# Changing an antibody Fv against limonene-1,2-epoxide hydrolase

The target is limonene-1,2-epoxide hydrolase from Pseudomonadota: MSANVGRKQAGKEHRGNETAQAVALVREFFEATVATPEGFWNSFHAYFNDGTIWENVGLAQTIGPEEATNFARAFPVQFHHMRIEDLVLSGEGNRIHAERVDHFCRQDGTIILTVRALGVIEIEGGKIARWRDYFDTAGFLAAIGQQAG

The starting Fv, numbered sequentially along each chain: VH: DVQLQESGPSLVKPSQTLSLTCSVTGDSFANEAWSWIRKFPGNRLEYMGYVDIDDYALYNPSLKSRISITRDTSKNQYYLDLNSVTTEDTATYYCANISGVYWGQGTLVTVSA VL: DIVLTQSPATLSVTPGNSVSLSCRASQSVGLLLHWYQQKSHESPRLLIKFADQLSSGIPSRFSGSGSGTDFTLSINSVETEDFGMYFCQQIGLFPFTFGGGTKLEIK

The two are predicted to dock like this:
């Protein structure tokens, strides 16, 4: 009885601990993306491994931190830094959902573009292994197309 | 409105450095990323690279050790330097913003002894 | 590098007829594909951005479609000013490669 309860509690605590660790890592990642102007792309190098798949669903897919950085920096509408609002993290084990509102800002804080996104982020070995972002891609591309001139 | 104009030599000798300037008029220079693109004889286009608002530049790997793209926001100009040119670098060179909405008229550069 | 294969290489058309030009990518670029027109002695002109968005000032007889690896530029009722070269460009993965082009010429 006690041994079986202990194993069940240990297994439940292990999974709960894994979830808590994954949520903490994902929170740390998003906090890093907005901590400094360089944080958005510097965070790819800190939190991705060479095989990490970042998919902006319906737009593009990158593998590894260098491709992710190059994709993010080549925005037709240039931005200085990001802000994130209303971050809500949930999930189980190594699979975390991240709902948030991303603002892309000029140096003076003027918001150029706002995107409401739901991300699915998978953690392996203390790194982000996969990140899929779902958002209104038609609206996103229309807004970028107008601002790009 | 935004207008772009390439300037520089039309003839460069092999082994020299090809240096071009793109002059940008209008109110968008500091808030844009700016590209160099070239068109070879036979209608093949090659994206050479760009420079962004933070002076970060990214270059086509085919050119990586030979190319430099820089800008001067006080003059609303950005520049292409291509080192050690050969006859295979003969092309029409275009400046453009990264979105491809604005292009210069293009300048033919011939590399010949 | 992502290779863009345009077909046909040359397309002959009588003005008033409609045509479709193809661009196929060696790997998915999602919606991140542009179409340009280039006439003799002119700079490229952006026609379609992000697969299907008509660029400012471009006539509505031009349209784009497709996603992933297969993209189409359509010209409904070709006019004489439409003859020239057409290029696709992907902007999904640097370097932002171009297709080899399709020449649209009078039949």
């Amino acid at each position: 009885m006690s041994a079986n309860v202990g194993r069940k509690q240990a297994g439940k605590e292990h999974r709960g601990n894994e979830t808590a660790q994954a949520v903490a890592l994902v929170r740390e990642f998003f906090e890093a993306t907005v901590a400094t102007p360089e944080g958005f792309w510097n965070s790819f190098h800190a939190y991705f491994n060479d095989g990490t798949i970042w998919e902006n669903v319906g737009l593009a897919q990158t593998i590894g931190p260098e491709e992710a950085t190059n994709f993010a920096r080549a925005f037709p509408v240039q931005f200085h830094h990001m802000r994130i609002e209303d971050l809500v993290l949930s999930g189980e084990g190594n699979r975390i959902h991240a709902e948030r509102v991303d603002h892309f800002c000029r140096q003076d804080g003027t918001i150029i573009l706002t995107v409401r996104a739901l991300g699915v982020i998978e953690i392996e070995g203390g790194k982000i292994a996969r990140w899929r972002d779902y958002f209104d891609t038609a609206g996103f591309l229309a807004a970028i197309g107008q601002q790009a001139g | 409105d935004v207008q772009l104009q390439e300037s520089g030599p039309s003839l460069v000798k092999p082994s020299q450095t090809l240096s071009l300037t793109c002059s940008v008029t209008g109110d968008s220079f500091a808030n844009e990323a700016w590209s160099w693109i070239r068109k070879f004889p036979g209608n093949r286009l090659e994206y050479m690279g760009y420079v962004d608002i933070d002076d970060y530049a990214l270059y086509n790997p085919s050119l990586k050790s030979r190319i430099s793209i820089t800008r001067d926001t006080s003059k609303n100009q950005y520049y292409l330097d291509l080192n050690s040119v050969t006859t295979e670098d003969t092309a029409t060179y275009y400046c453009a913003n990264i979105s491809g909405v604005y292009w210069g008229q293009g300048t033919l550069v011939t590399v010949s002894a | 590098d992502i290779v863009l294969t345009q077909s046909p290489a040359t397309l002959s058309v009588t003005p008033g007829n409609s045509v479709s030009l193809s661009c196929r990518a060696s790997q998915s670029v999602g919606l991140l594909l542009h179409w340009y027109q280039q006439k003799s002695h002119e700079s490229p002109r952006l026609l379609i951005k992000f697969a299907d968005q008509l660029s400012s000032g471009i006539p509505s007889r031009f349209s784009g479609s497709g996603s992933g690896t297969d993209f189409t530029l359509s010209i409904n009722s070709v006019e004489t000013e439409d003859f020239g070269m057409y290029f696709c460009q992907q902007i999904g993965l640097f370097p932002f490669t171009f297709g080899g082009g399709t020449k649209l010429e009078i039949k």

All structures and shifts in binding described here are computational predictions, and none has been checked by experiment.

## 1. Light F50K

With light F50K, computed binding goes down sharply from the starting design, which remains the baseline. The phenylalanine lies against L141, I144 and G145 on a target helix. The lysine mutant cannot be placed reliably, so its contacts are unknown, but a charge probably suits this nonpolar patch poorly.

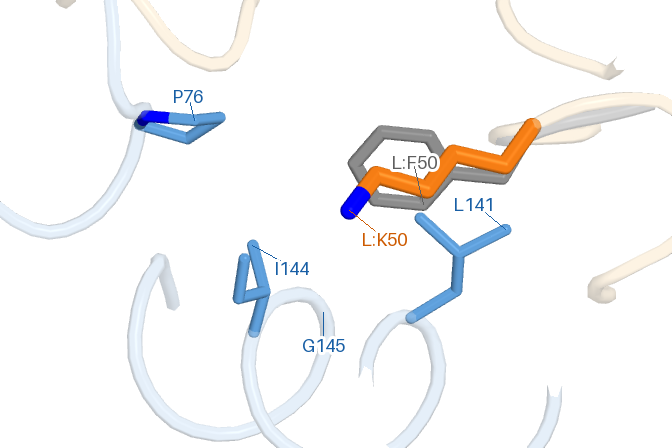
Light F50K overlaid on the baseline pose, with the old side chain gray, the new one orange and target P76, L141, I144 and G145 blue. Throughout, dashed lines are the polar contacts of just the one model drawn; the text goes by what most predictions agree on, which may be fewer bonds.

## 2. Heavy Y56Q and light Q53V

Together, heavy Y56Q and light Q53V are expected to hurt, and neither is kept. Heavy Q56 still rests against target R73, and heavy I53 gains contact with target F79. Valine, however, cannot replace the hydrogen bond from light Q53 to the backbone of target L141. That loss is a plausible cause, although either change could be responsible.

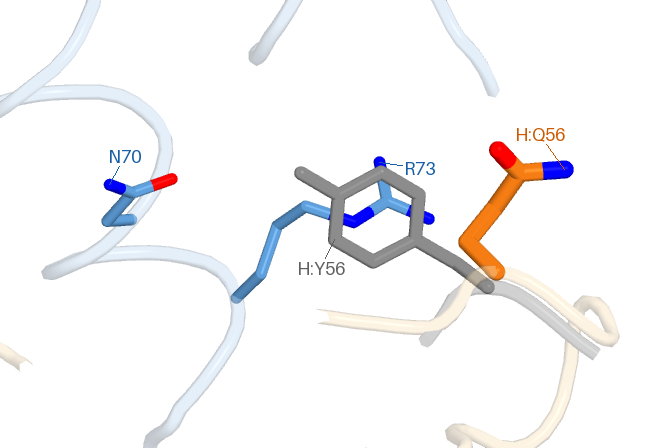
Heavy Y56Q beside target N70 and R73.

## 3. Light G92A

Light G92A outperforms the baseline in silico and takes its place. The glycine only grazes target A60 and F71, and the alanine grazes just F71, so contacts do not explain the gain. Alanine allows fewer backbone shapes than glycine and may steady CDR-L3.

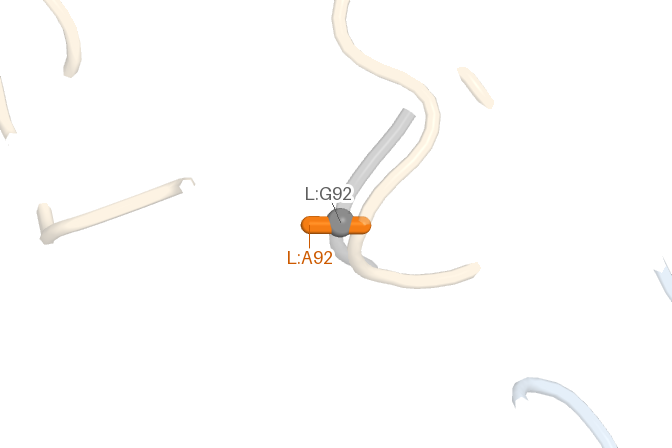
Light G92A, with no target residue near enough to be drawn.

## 4. Light F50L and S56L

The mutant carrying light F50L and S56L ranks far lower and is dropped. Light L50 still meets target L141 and I144, but misses P76 and G145, which the ring also covers in the baseline. Light L56 loses the serine's faint contact with target G149. The patch seems to need a broad ring as well as hydrophobicity, though the two changes are not separated.

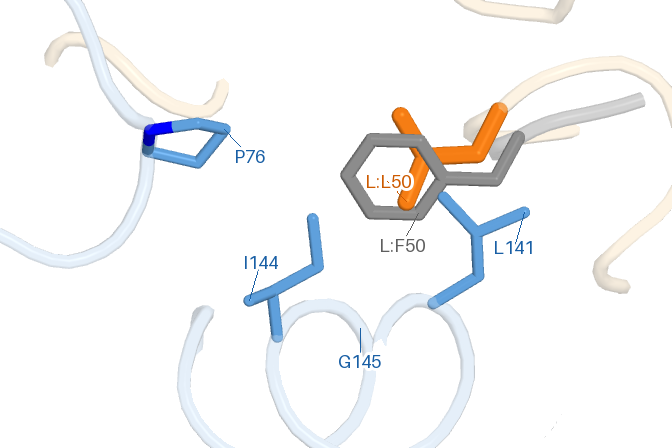
Light F50L with target P76, L141, I144 and G145.

## 5. Heavy E32H and light V29S

Heavy E32H with light V29S leaves computed binding about level, so the baseline stands. Heavy position 32 goes from skimming target P76 and Q78 to skimming Q78 and G149, while light position 29 stays at the fringe of target L59. Such marginal contacts probably contribute little. Light K49 also loses its hydrogen bond to the backbone of target G149, with no evident net cost.

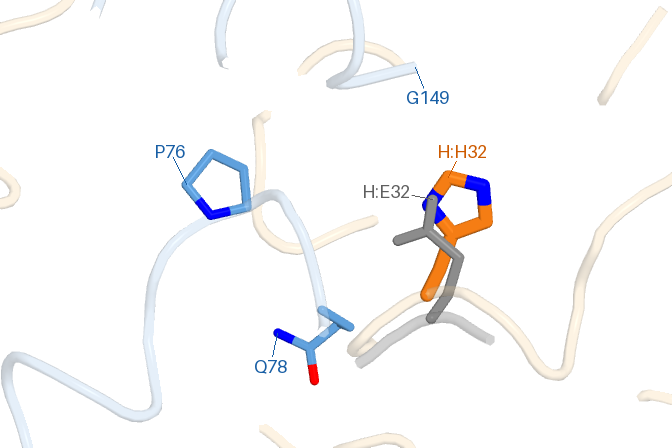
Heavy E32H near target P76, Q78 and G149.

## 6. Light K49S and F50H

Computed binding goes down when light K49S and F50H are combined, and both are discarded. Light K49, a framework residue, donates hydrogen bonds to the backbone of target G145 and G149, which serine appears too short to reach. Light H50 keeps target L141 and I144 but gives up P76 and G145.

Other contacts shift too. Light L31 gains a backbone hydrogen bond with target L59 and light L32 meets target A60, while light L31 and Q53 lose their hold on target L141 and heavy I98 leaves target P76. The pair may loosen the grip on the helix.

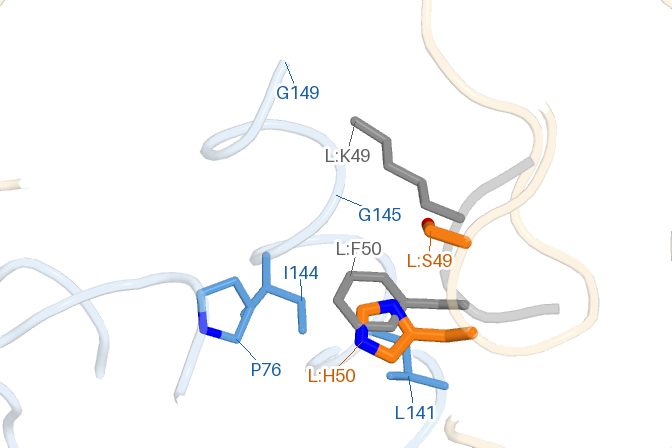
Light K49S and F50H with target P76, L141, I144, G145 and G149.

## 7. Heavy E32V and light K49T

Heavy E32V plus light K49T underperforms in silico and is set aside. Heavy V32 settles against target Q78, but heavy I53 loses that same contact. Light T49 makes no lasting contact, so the bonds to target G145 and G149 disappear again. Mutants 6 and 7 both suggest that lysine's reach matters, though neither isolates it.

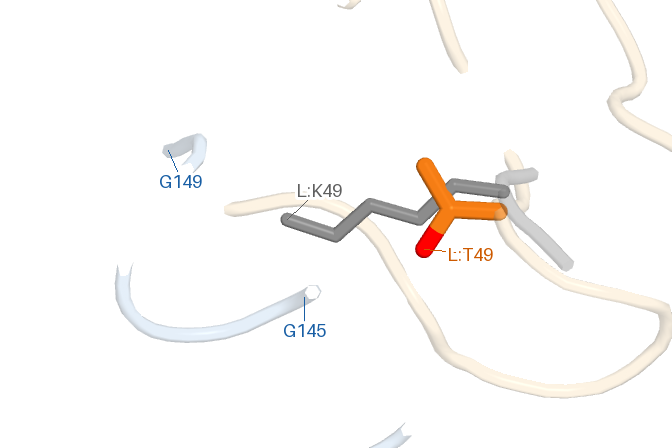
Light K49T beside target G145 and G149.

## 8. Heavy S99V

Heavy S99V is expected to make little difference and is not adopted. In CDR-H3, valine sits against target P76 and A148, which serine only brushes. Neighboring heavy I98 loses target P76, however, so the gain and loss may cancel.

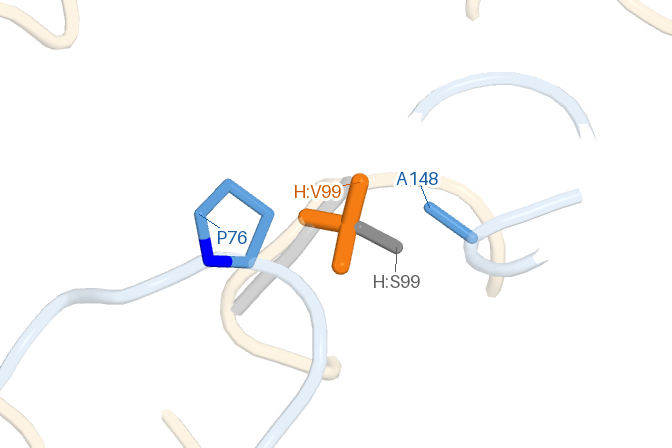
Heavy S99V with target P76 and A148.

## 9. Light Q53Y

Light Q53Y ranks lower, so the glutamine stays. Tyrosine trades the hydrogen bond to the backbone of target L141 for contact with target A142. Light K49 and F50 also stop pressing on target G145, and light K49 loses its bond to target G149. The bulky ring probably disturbs how this whole stretch meets the helix.

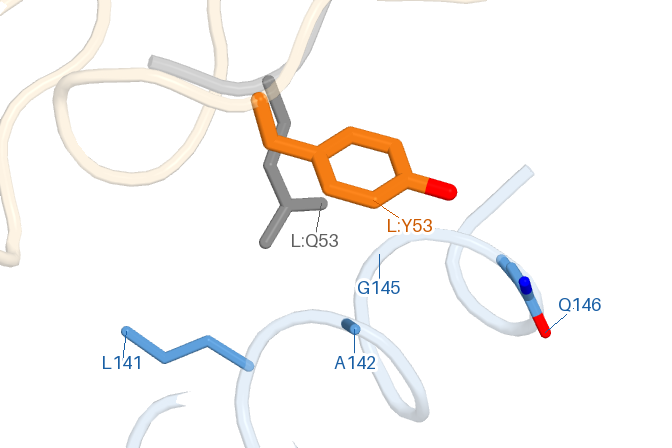
Light Q53Y alongside target L141, A142, G145 and Q146.

## 10. Heavy N31S and L58N

With heavy N31S and L58N, computed binding is essentially unchanged, and neither is carried forward. Heavy position 31 is peripheral, keeping a faint contact with target Q78 and losing another with R106. Heavy N58 forms a hydrogen bond to target N70 where leucine simply leans on it, possibly an even trade on this polar surface.

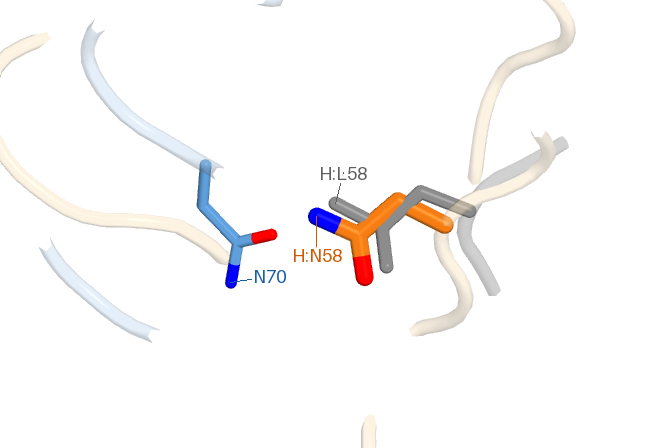
Heavy L58N next to target N70.

## 11. Light L32W and K49Y

Light L32W and K49Y together are expected to hurt badly, and the baseline stays. Tryptophan keeps the leucine's contacts with target L59 and F71, adds A60 and F140, and bonds to the L59 backbone. Light Y49 still touches target G145 but lacks the lysine's hydrogen bonds. Light F50 also loses target G145, and light Q53 its bond to target L141. The new contacts apparently cannot repay the losses along the helix, though either large ring could be at fault.

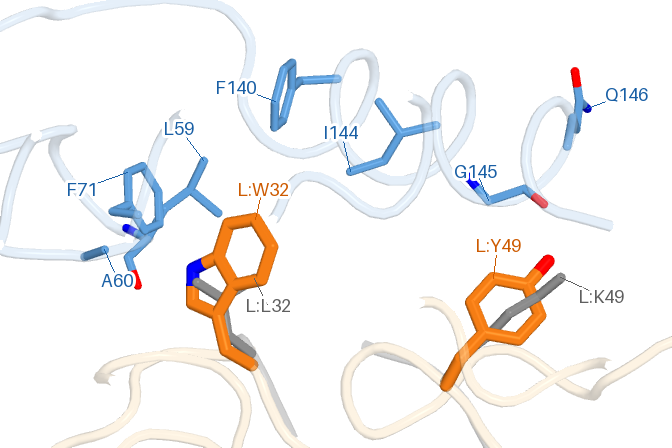
Light L32W and K49Y among target L59, A60, F71, F140, I144, G145 and Q146.

## 12. Light L31R

Light L31R sends computed binding far down and is rejected. The leucine in CDR-L1 lies against target L141, whereas the arginine mutant yields no trustworthy placement. A long, charged side chain may be hard to accommodate beside this nonpolar residue.

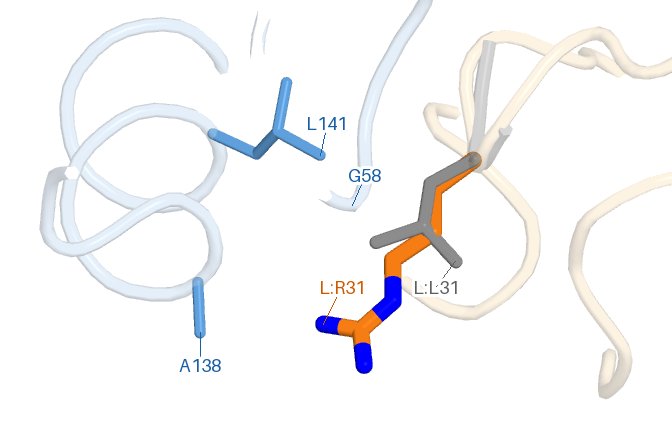
Light L31R overlaid on the baseline pose, with target G58, A138 and L141.

## 13. Heavy Y56F

Heavy Y56F ranks about even with the baseline and is not retained. Either ring rests on target R73, suggesting that the hydroxyl is dispensable. Heavy S99 gains a hydrogen bond to the backbone of target A148, without a clear net benefit.

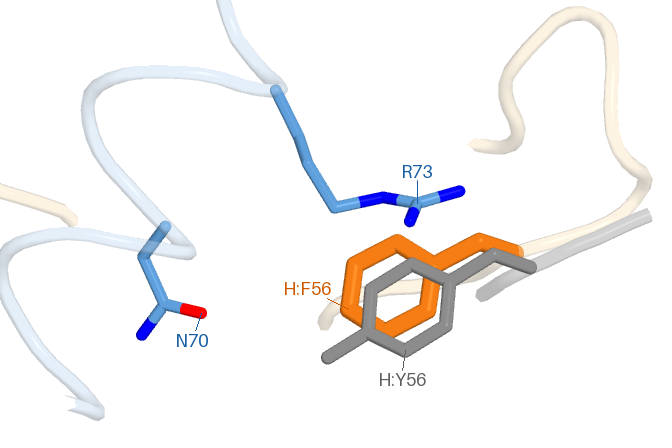
Heavy Y56F beside target N70 and R73.

## 14. Light G30Y

Computed binding goes up with light G30Y, which joins light G92A in the baseline. Glycine offers only a backbone hydrogen bond with target L59. Tyrosine instead spreads over target G58, L59 and A60, where a loop runs into a strand. Covering this surface likely outweighs losing both that bond and the contact of light L32 with target F71.

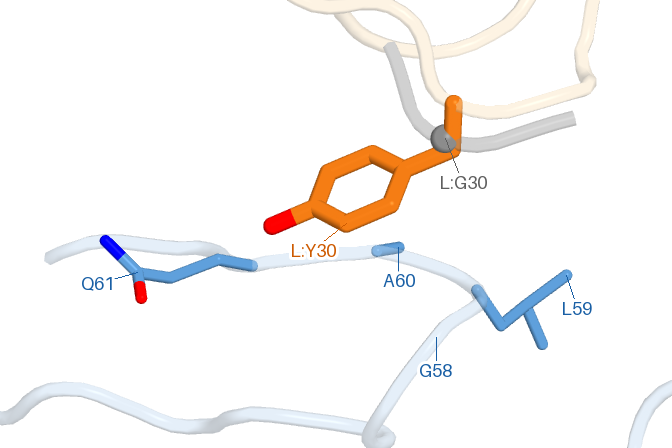
Light G30Y with target G58, L59, A60 and Q61.

## 15. Heavy Y50G and S99Q

Pairing heavy Y50G with S99Q has little predicted effect, so neither enters the baseline. Removing the tyrosine ring gives up contact with target A74, while heavy Q99 reaches target P76 and A148 and bonds to the P76 backbone. The changes may offset each other, or both may matter little.

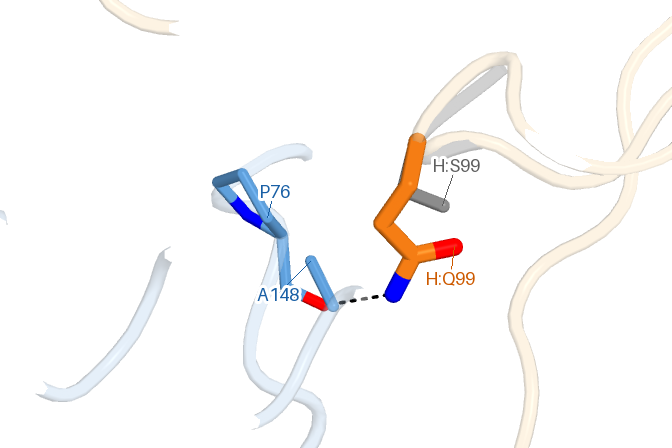
Heavy S99Q near target P76 and A148.

## 16. Light L31Q and I91V

Light L31Q with I91V outperforms the baseline in silico, and both are kept. Light Q31 lies against target L141 as leucine does, and light position 91 has no persistent target contact before or after. The contacts do not explain the gain, and neither change can be credited alone. Neutral glutamine does appear to be tolerated where charged arginine is not.

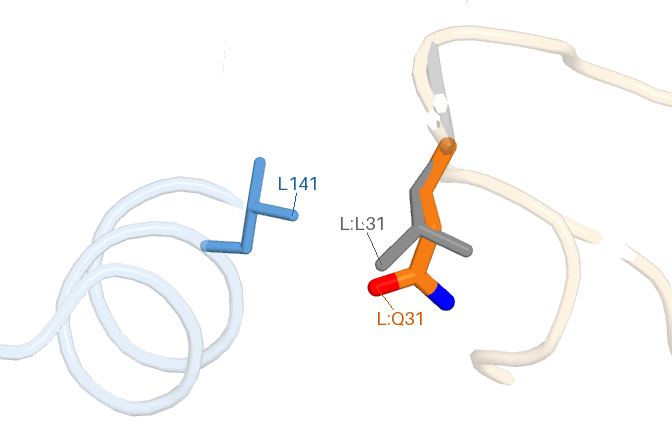
Light L31Q beside target L141.

## What the predictions favor

The best design overall carries light G30Y, L31Q, I91V and G92A. It ranks far higher than the start, and its interface is predicted with confidence.

Its sequence is: VH: DVQLQESGPSLVKPSQTLSLTCSVTGDSFANEAWSWIRKFPGNRLEYMGYVDIDDYALYNPSLKSRISITRDTSKNQYYLDLNSVTTEDTATYYCANISGVYWGQGTLVTVSA VL: DIVLTQSPATLSVTPGNSVSLSCRASQSVYQLLHWYQQKSHESPRLLIKFADQLSSGIPSRFSGSGSGTDFTLSINSVETEDFGMYFCQQVALFPFTFGGGTKLEIK

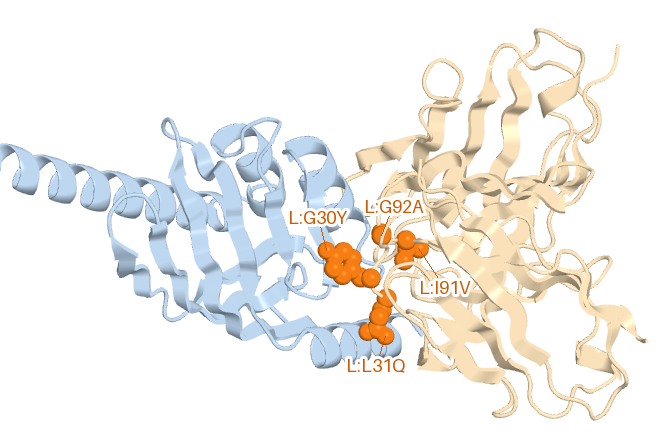
The whole final complex, with the target pale blue, the binder pale orange and side chains that differ from the start as orange spheres.

Along the target helix bearing L141, I144 and G145, the predictions favor a nonpolar ring at light F50, flanked by the long hydrogen bond donors light K49 and Q53, and an uncharged residue at light position 31. Over target G58 to Q61, they favor tyrosine at light position 30, with light L32 beside it on target L59. In CDR-L3, alanine is preferred to glycine at light position 92.

In the modelled heavy chain, D52 and D54 form salt bridges with target R73, which also accepts either tyrosine or phenylalanine at heavy position 56. Heavy A33 and I53 meet target Q78, while heavy Y50, heavy I98 and light F96 gather around target A74, though their individual contributions are untested.

The predictions argue against lysine at light position 50, arginine at light position 31 and tyrosine at light position 53. Every mutant that replaces light K49, F50 or Q53 ranks lower, so the favored approach is to add contact elsewhere while preserving their hold on the helix.